# Editing a minibinder against LSm6

A phenylalanine on the helix of U6 snRNA-associated Sm-like protein LSm6 marked the target site, forming a hydrophobic patch with a proline and a leucine beside the edge of a β-sheet.

Target sequence: MSLRKQTPSDFLKQIIGRPVVVKLNSGVDYRGVLACLDGYMNIALDQTEEYVNGQLKNKYGDAFIRGNNVLYISTQKRRM

Starting binder, 94 residues: LSDKEVIEILEEKLMEKLDELNKWMKENGEDEDSEIFVPFNLEMIYKTAKQDGFKKIKKAIKQLKKEKKEEKDELVKRVKQAQIEILEEVIELQ

The two are predicted to dock like this:
């Protein structure tokens, strides 16, 4: 039997520090470096850019995203 | 079943859905090395079910099914389907 028993929290901790796209329930994308998250799935991003319909709309330094607004988080191939 | 055991079952189910999503992304996405995570506060969802019964959870399932039907983006549809299945498991584990 597999001893894989990786939890969702274990997986999420492995992606801290990596470039990500955060897709909101609204359809807006935030791109940045995942800085941290809390037990309520709130997300802090560094070097954050906001995209709407594939177009860059805003640039932020640090951003905080409420967990209940997040649809998914996807890692990017490169750390930049 | 204890609360801890229910949470562990739900966590395992969530990891199964994440594996399915990541496999689909690898086969159909532009970046085959991308990994996807769907943020689900399983403890909060389970506590809601215990405290308020399944009314809110059933409402959320109905809304997600409606949103999924109207959604054009295949990845988003699959994420909403995973959310639906996790919420249904919460009900079934009672």
């Amino acid at each position: 039997m597999s001893l894989r028993k990786q939890t969702p929290s274990d997986f999420l901790k492995q992606i801290i520090g990596r470039p990500v796209v955060v897709k909101l329930n609204s359809g807006v994308d935030y791109r940045g470096v995942l800085a941290c998250l809390d037990g309520y799935m709130n997300i802090a991003l560094d070097q954050t850019e906001e995209y709407v319909n594939g177009q860059l709309k805003n640039k932020y330094g640090d951003a905080f995203i409420r967990g209940n607004n997040v649809l998914y988080i996807s890692t990017q191939k490169r750390r930049m | 079943l204890s609360d801890k055991e229910v949470i562990e079952i739900l966590e395992e189910k969530l990891m199964e859905k994440l594996d399915e999503l990541n496999k689909w992304m690898k086969e159909n996405g532009e970046d085959e090395d991308s990994e996807i995570f769907v943020p689900f506060n399983l403890e909060m969802i389970y506590k809601t079910a215990k405290q308020d019964g399944f009314k809110k959870i059933k409402k959320a399932i109905k809304q997600l099914k409606k949103e999924k039907k109207e959604e054009k983006d295949e990845l988003v549809k699959r994420v909403k389907q995973a959310q639906i299945e996790i919420l249904e498991e919460v009900i079934e584990l009672q």

None of these binders was made or assayed; all structures and binding effects are predictions.

Initially, binder F37 rested on target P8, F11 and L12, and its strand paired with the backbone of target I73 and T75. The binder's first helix covered target Q6 to P8, while its fourth lay against target L71 and Y72. Each mutant was built on the running best and compared with it.

## E35K+Q83K

E35K+Q83K ranked better than the start and became the running best. On the binder strand, residue 35 exchanged a salt bridge to target R18 and contact with F11 for a hydrogen bond to target Q14 and packing against Q14 and I15. Its backbone stayed paired with target T75. In the fourth helix, binder K83 settled against target L71, which glutamine had only grazed. Lysine's long hydrocarbon stem may have suited both surfaces, though neither edit was tried alone.

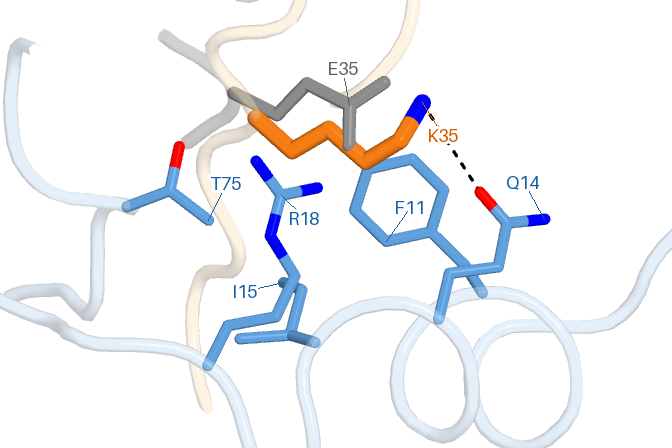
E35K beside target F11, Q14, I15, R18 and T75, with the old side chain gray, the new one orange and target residues blue. In every panel, a dashed line is a polar contact in that particular model; the description keeps to bonds found in a majority of the models.

## E30Q+L75R

E30Q+L75R left the ranking about level and was not kept. Neutralizing binder loop residue 30 removed its salt bridge to target K77, while arginine in the fourth helix lay against target Y72 as leucine had. Binder K35 lost target Q14 and I15, but gains elsewhere, including a hydrogen bond from binder K83 to the backbone of target L71, may have compensated.

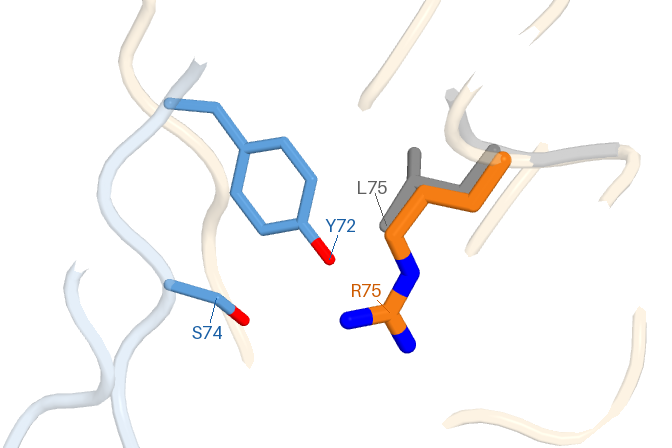
L75R with target Y72 and S74.

## M15G+E43Y+K83Q

With M15G+E43Y+K83Q, the modelled interaction became far weaker. Binder M15 had reached from the first helix across target Q6, T7, P8 and F11. Glycine, lacking a side chain, held none of these, and the binder shifted. Binder residue 43 made no lasting contact in either form, and Q83 still met target L71, so the missing methionine seemed the likeliest cause.

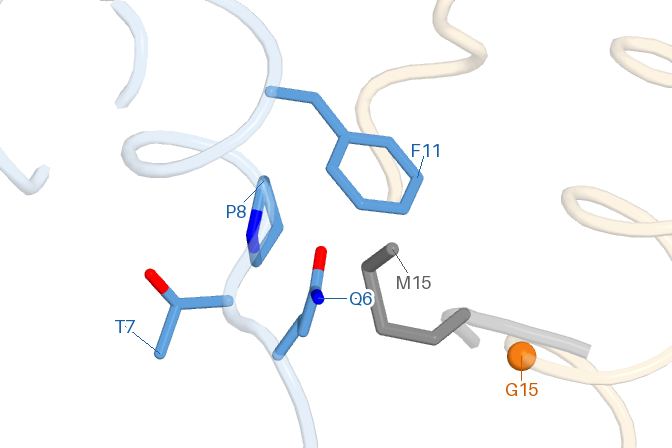
M15G with target Q6, T7, P8 and F11.

## E11S+D33W+F37I+V79M

The mutant E11S+D33W+F37I+V79M ranked far worse. It could not be placed reliably on the target, leaving its contacts unknown. Previously, binder E11 had touched target P8, the backbone of binder D33 had bonded to target R18, and binder V79 had covered target L71 and Y72. Removing the binder's F37 ring from the hydrophobic patch was one plausible cause among these.

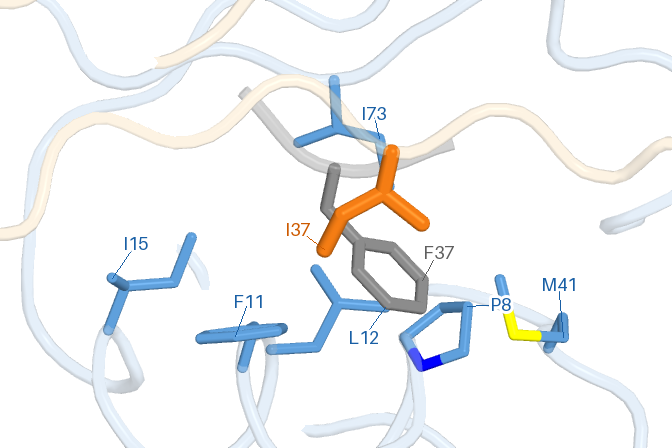
F37I among target P8, F11, L12, I15, M41 and I73.

## S34D+I36L+F40E+N41A

S34D+I36L+F40E+N41A strengthened the modelled interaction, and all four edits were carried forward. Binder A41, in the loop after the strand, nestled against target Y40, which asparagine had only brushed, and binder L18 reached target F11. On the strand, L36 kept target Y72 but lost S74, while binder residues 34 and 40 remained peripheral. A small nonpolar side chain may have fitted the tyrosine ring better, although its contribution was not isolated.

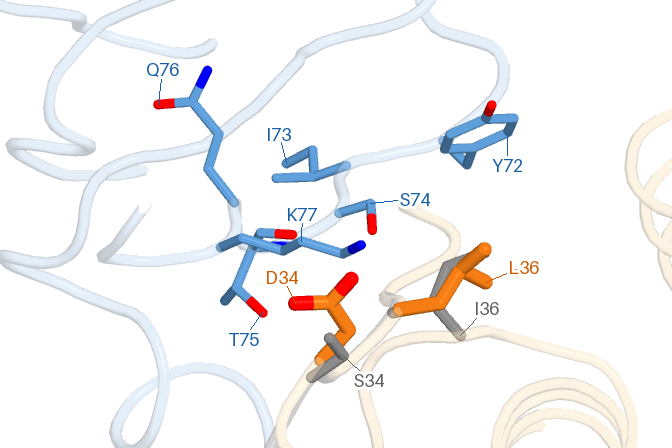
I36L and S34D along target Y72 to K77.

## E11T+M15L+D31W+K83L

E11T+M15L+D31W+K83L ranked far below the running best. No dependable arrangement of the complex emerged. Every replaced residue had touched the target: binder E11 and M15 around target P8, binder D31 at target K77, and binder K83 at target L71. Branched leucine may have lacked methionine's reach, but the cause remained unresolved.

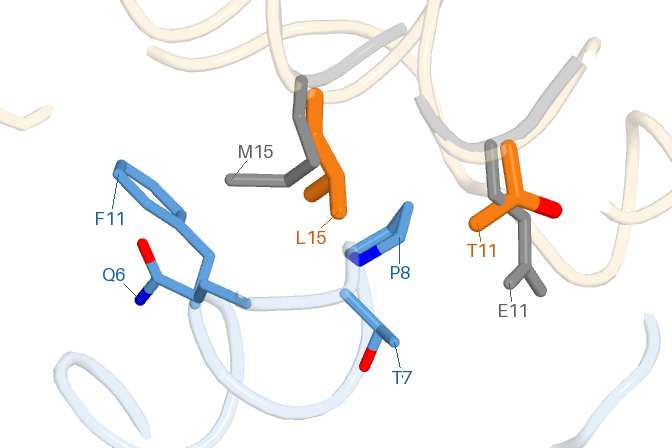
M15L and E11T, laid onto the earlier design's pose, near target Q6, T7, P8 and F11.

## K35E+E40F+K80Y+K83Q

The modelled interaction weakened with K35E+E40F+K80Y+K83Q. Binder E35 recovered its salt bridge to target R18 at the expense of target Q14 and I15, and binder Q83 drew back from target L71. Tyrosine at binder position 80 retained contact with that leucine, while position 40 stayed marginal. Since this mutant undid both earlier lysine edits, it supported their value as a pair.

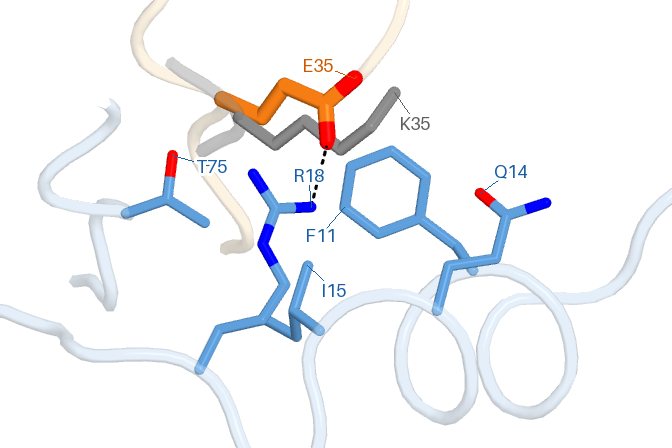
K35E with target F11, Q14, I15, R18 and T75.

## D34L+L36I+F37I+K83W

D34L+L36I+F37I+K83W ranked far worse, with no trustworthy placement on the target. Binder D34 had been peripheral, and isoleucine at 36 had been tolerated in the starting design. Suspicion therefore fell on losing the F37 ring from target P8, F11, L12 and I15, or on putting bulky tryptophan beside target L71.

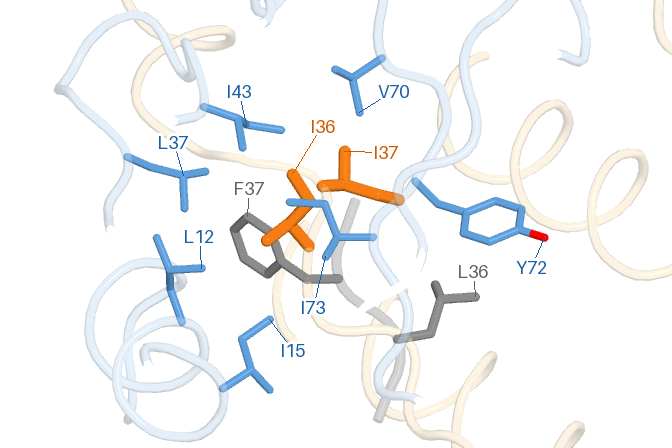
F37I and L36I, laid onto the earlier design's pose, near target L12, I15, V70, Y72 and I73.

## L14H+E30D+L36V+K83G

A far worse ranking followed L14H+E30D+L36V+K83G. The binder's position was too uncertain to read new contacts. The edits put a polar ring where binder L14 had met target P8, shortened the side chains facing target K77 and Y72, and removed one lying on target L71. Any of these could have mattered, and glycine may also have loosened the fourth helix.

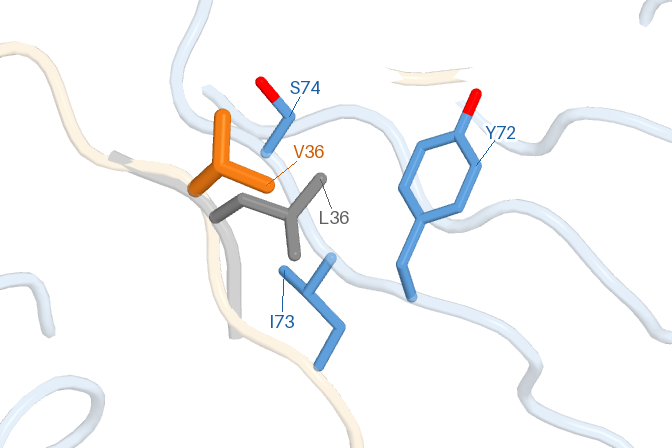
L36V with target Y72, I73 and S74.

## E12L+E30G+F37I

E12L+E30G+F37I made the modelled interaction much weaker. Binder I37 preserved the backbone pairing with target I73 and still touched target F11, L12 and I15, but no longer reached P8. Glycine at binder position 30 gave up the salt bridge to target K77, and binder L12 found no steady partner. That bridge had been lost in E30Q+L75R without a net penalty, which pointed toward isoleucine filling the patch less fully than phenylalanine.

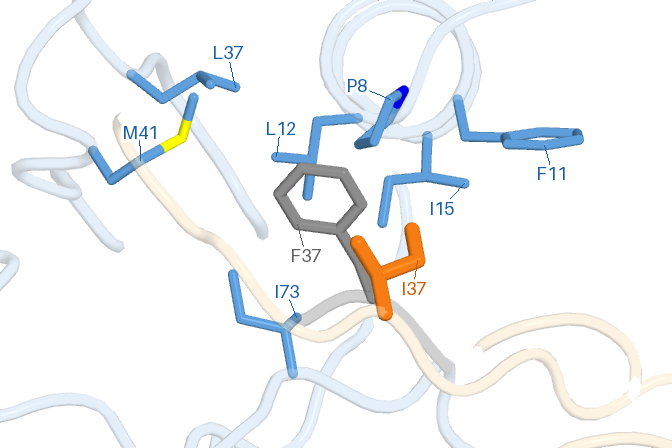
F37I with target P8, F11, L12, I15 and I73.

## M15L+F37Y+P39Q

M15L+F37Y+P39Q ranked far worse and yielded no reliable complex. Tyrosine added a hydroxyl to the binder ring in the hydrophobic patch, and glutamine replaced a rigid loop proline that had rested on target M41 and V70. Burying polar groups there could have been costly, but the binder had also lost its first-helix methionine.

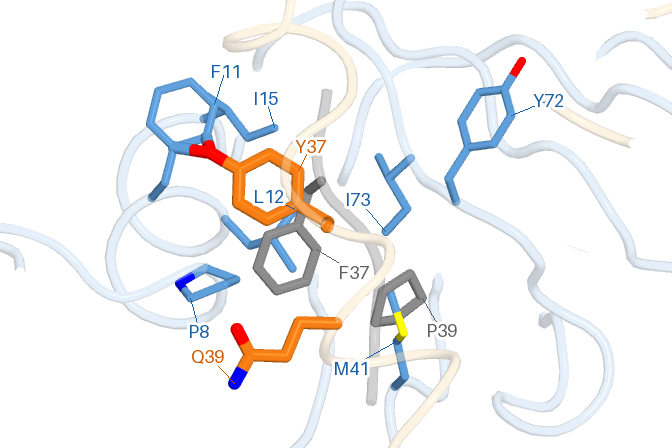
F37Y and P39Q with target P8, F11, L12, I15, M41, Y72 and I73.

## M25R+F37N

The modelled interaction was far weaker for M25R+F37N. Binder R25, in the first helix, gained a hydrogen bond to target S74, and binder N37 made one to the backbone of target P8. However, residue 37 stopped packing against target P8 and I15, and binder E30 and K35 also lost contacts. The new hydrogen bonds apparently could not replace a large nonpolar ring.

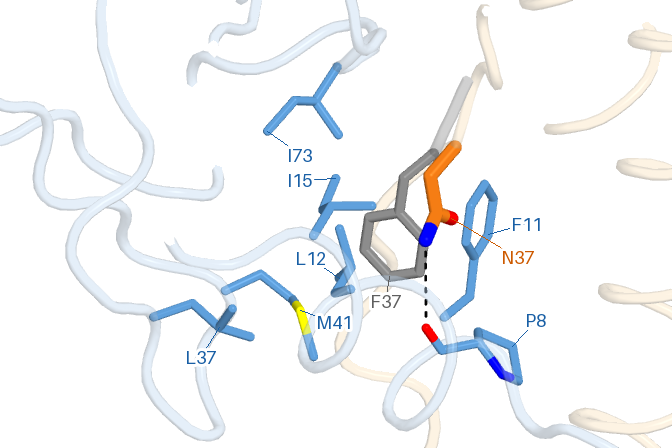
F37N with target P8, F11, L12, I15 and I73.

## L18A+D34P+K35Y+F37V

L18A+D34P+K35Y+F37V also ranked far worse. Binder A18 fell short of target F11, and binder V37 no longer reached target I15. Binder Y35 leaned on target F11 but lost the hydrogen bonds to target Q14 and T75, perhaps because the neighbouring proline distorted the strand. Thinner packing and shorter strand pairing may both have contributed.

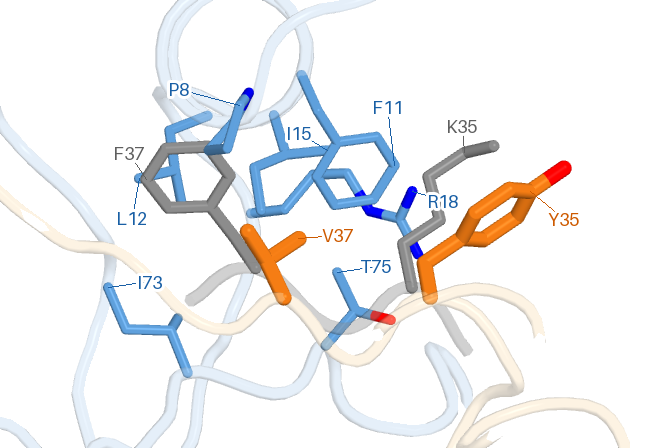
K35Y and F37V with target P8, F11, L12, I15, R18 and T75.

## M15I+D34S+K35E+V38Y

M15I+D34S+K35E+V38Y greatly weakened the modelled interaction. Binder I15 touched target R4 and K5 instead of the surface from Q6 to F11, and binder E35 kept its bonds to target T75 but lost Q14 and I15. A hydrogen bond from binder S34 to target T75 and packing of binder Y38 against target Y72 seemed insufficient to offset the reduced coverage of the target helix.

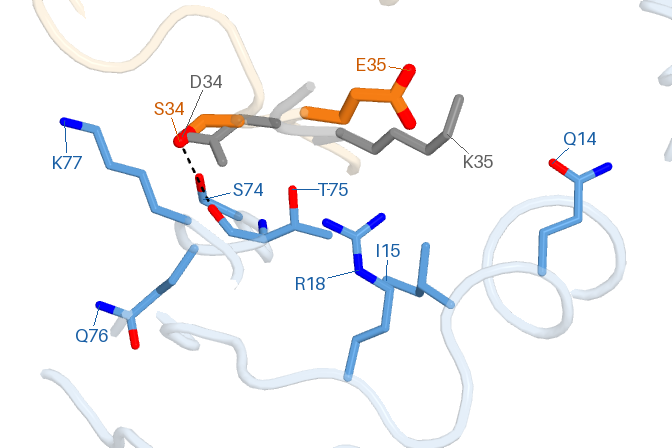
K35E and D34S with target Q14, I15, R18 and S74 to K77.

## E12D+M44D+K80R

E12D+M44D+K80R ranked better and took over as the running best. In the first helix, binder D12 formed a salt bridge with target K5, which the longer glutamate had hardly met. In the fourth, binder R80 traded packing on target L71 for a hydrogen bond to the backbone of target N25. Binder D44, in the second helix, stayed against target Y40. The new polar links plausibly outweighed losses elsewhere, including the bridge from binder E30 to target K77.

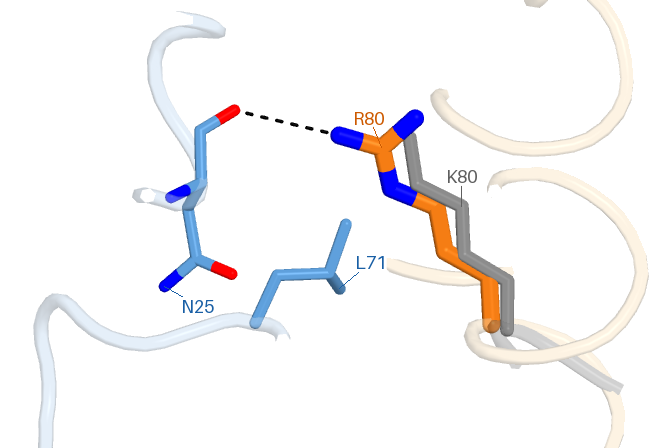
K80R with target N25 and L71.

## D33E+V76T+R80K

D33E+V76T+R80K gave a weaker modelled interaction. Binder K80 returned to target L71 and lost the bond to target N25, while binder T76 brought a hydroxyl against that same leucine. Either change could have explained the decline, which came despite a new salt bridge between binder loop residue E33 and target R78.

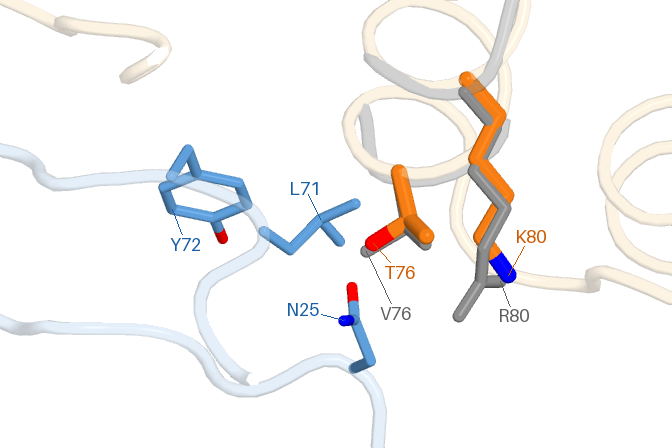
V76T and R80K with target N25, L71 and Y72.

## D12S+D44N+L75N

D12S+D44N+L75N ranked far below the running best. Binder S12 lost the salt bridge to target K5, binder N44 only skimmed target Y40, and binder N75 left target Y72. The bond from binder R80 to target N25 also disappeared. Arginine had earlier maintained packing at position 75, so asparagine may have lacked the necessary hydrocarbon surface.

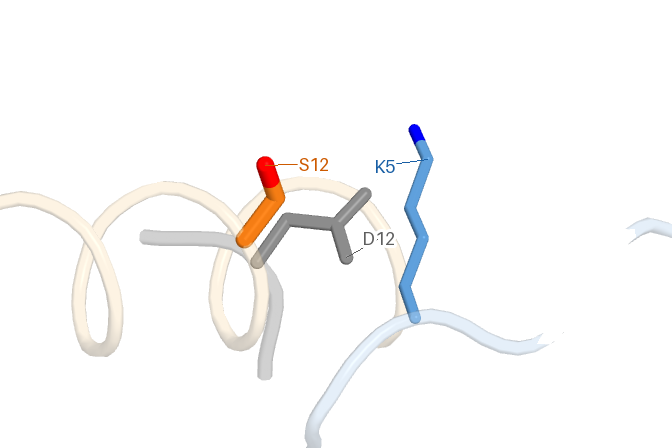
D12S with target K5.

## E12D+S34D+E35K+I36L+F40E+N41A+M44D+K80R+Q83K

The best design overall came from E12D+M44D+K80R, added to E35K+Q83K and S34D+I36L+F40E+N41A. It ranked far better than the start, and its interface was predicted with confidence.

Final sequence: LSDKEVIEILEDKLMEKLDELNKWMKENGEDEDDKLFVPEALEDIYKTAKQDGFKKIKKAIKQLKKEKKEEKDELVKRVRQAKIEILEEVIELQ

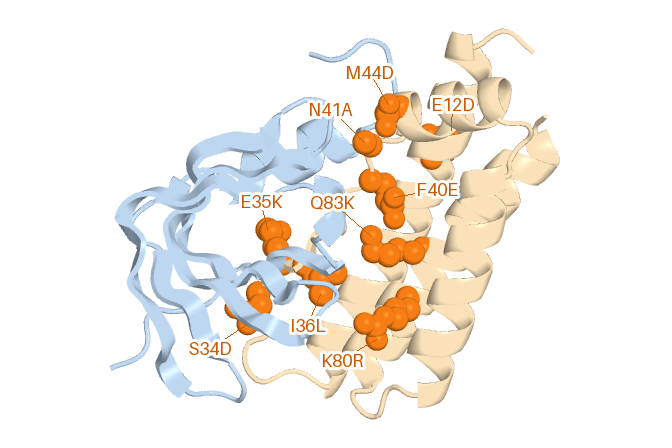
The final complex, with the target pale blue, the binder pale orange and side chains that differ from the start as orange spheres.

## What the predictions favored

The predictions favored a binder strand paired with target I73 and T75, with phenylalanine at binder position 37 covering target P8, F11, L12 and I15, and methionine at binder position 15 alongside. Every mutant replacing either ranked far worse, although each carried other edits too.

Around this core, the preferred binder placed nonpolar L14 on target P8, P39 on target M41 and V70, A41 on target Y40, L36 and L75 on target Y72, and V76 and V79 on target L71. Its rim carried long lysines at 35 and 83, aspartate at 12 facing target K5, and arginine at 80 reaching the backbone of target N25.

The predictions argued against smaller or more polar residues at binder position 37, glycine or branched residues at 15, and, less certainly, short polar ones at 75 and 76. Extra hydrogen bonds did not rescue mutants that gave up the central hydrophobic packing.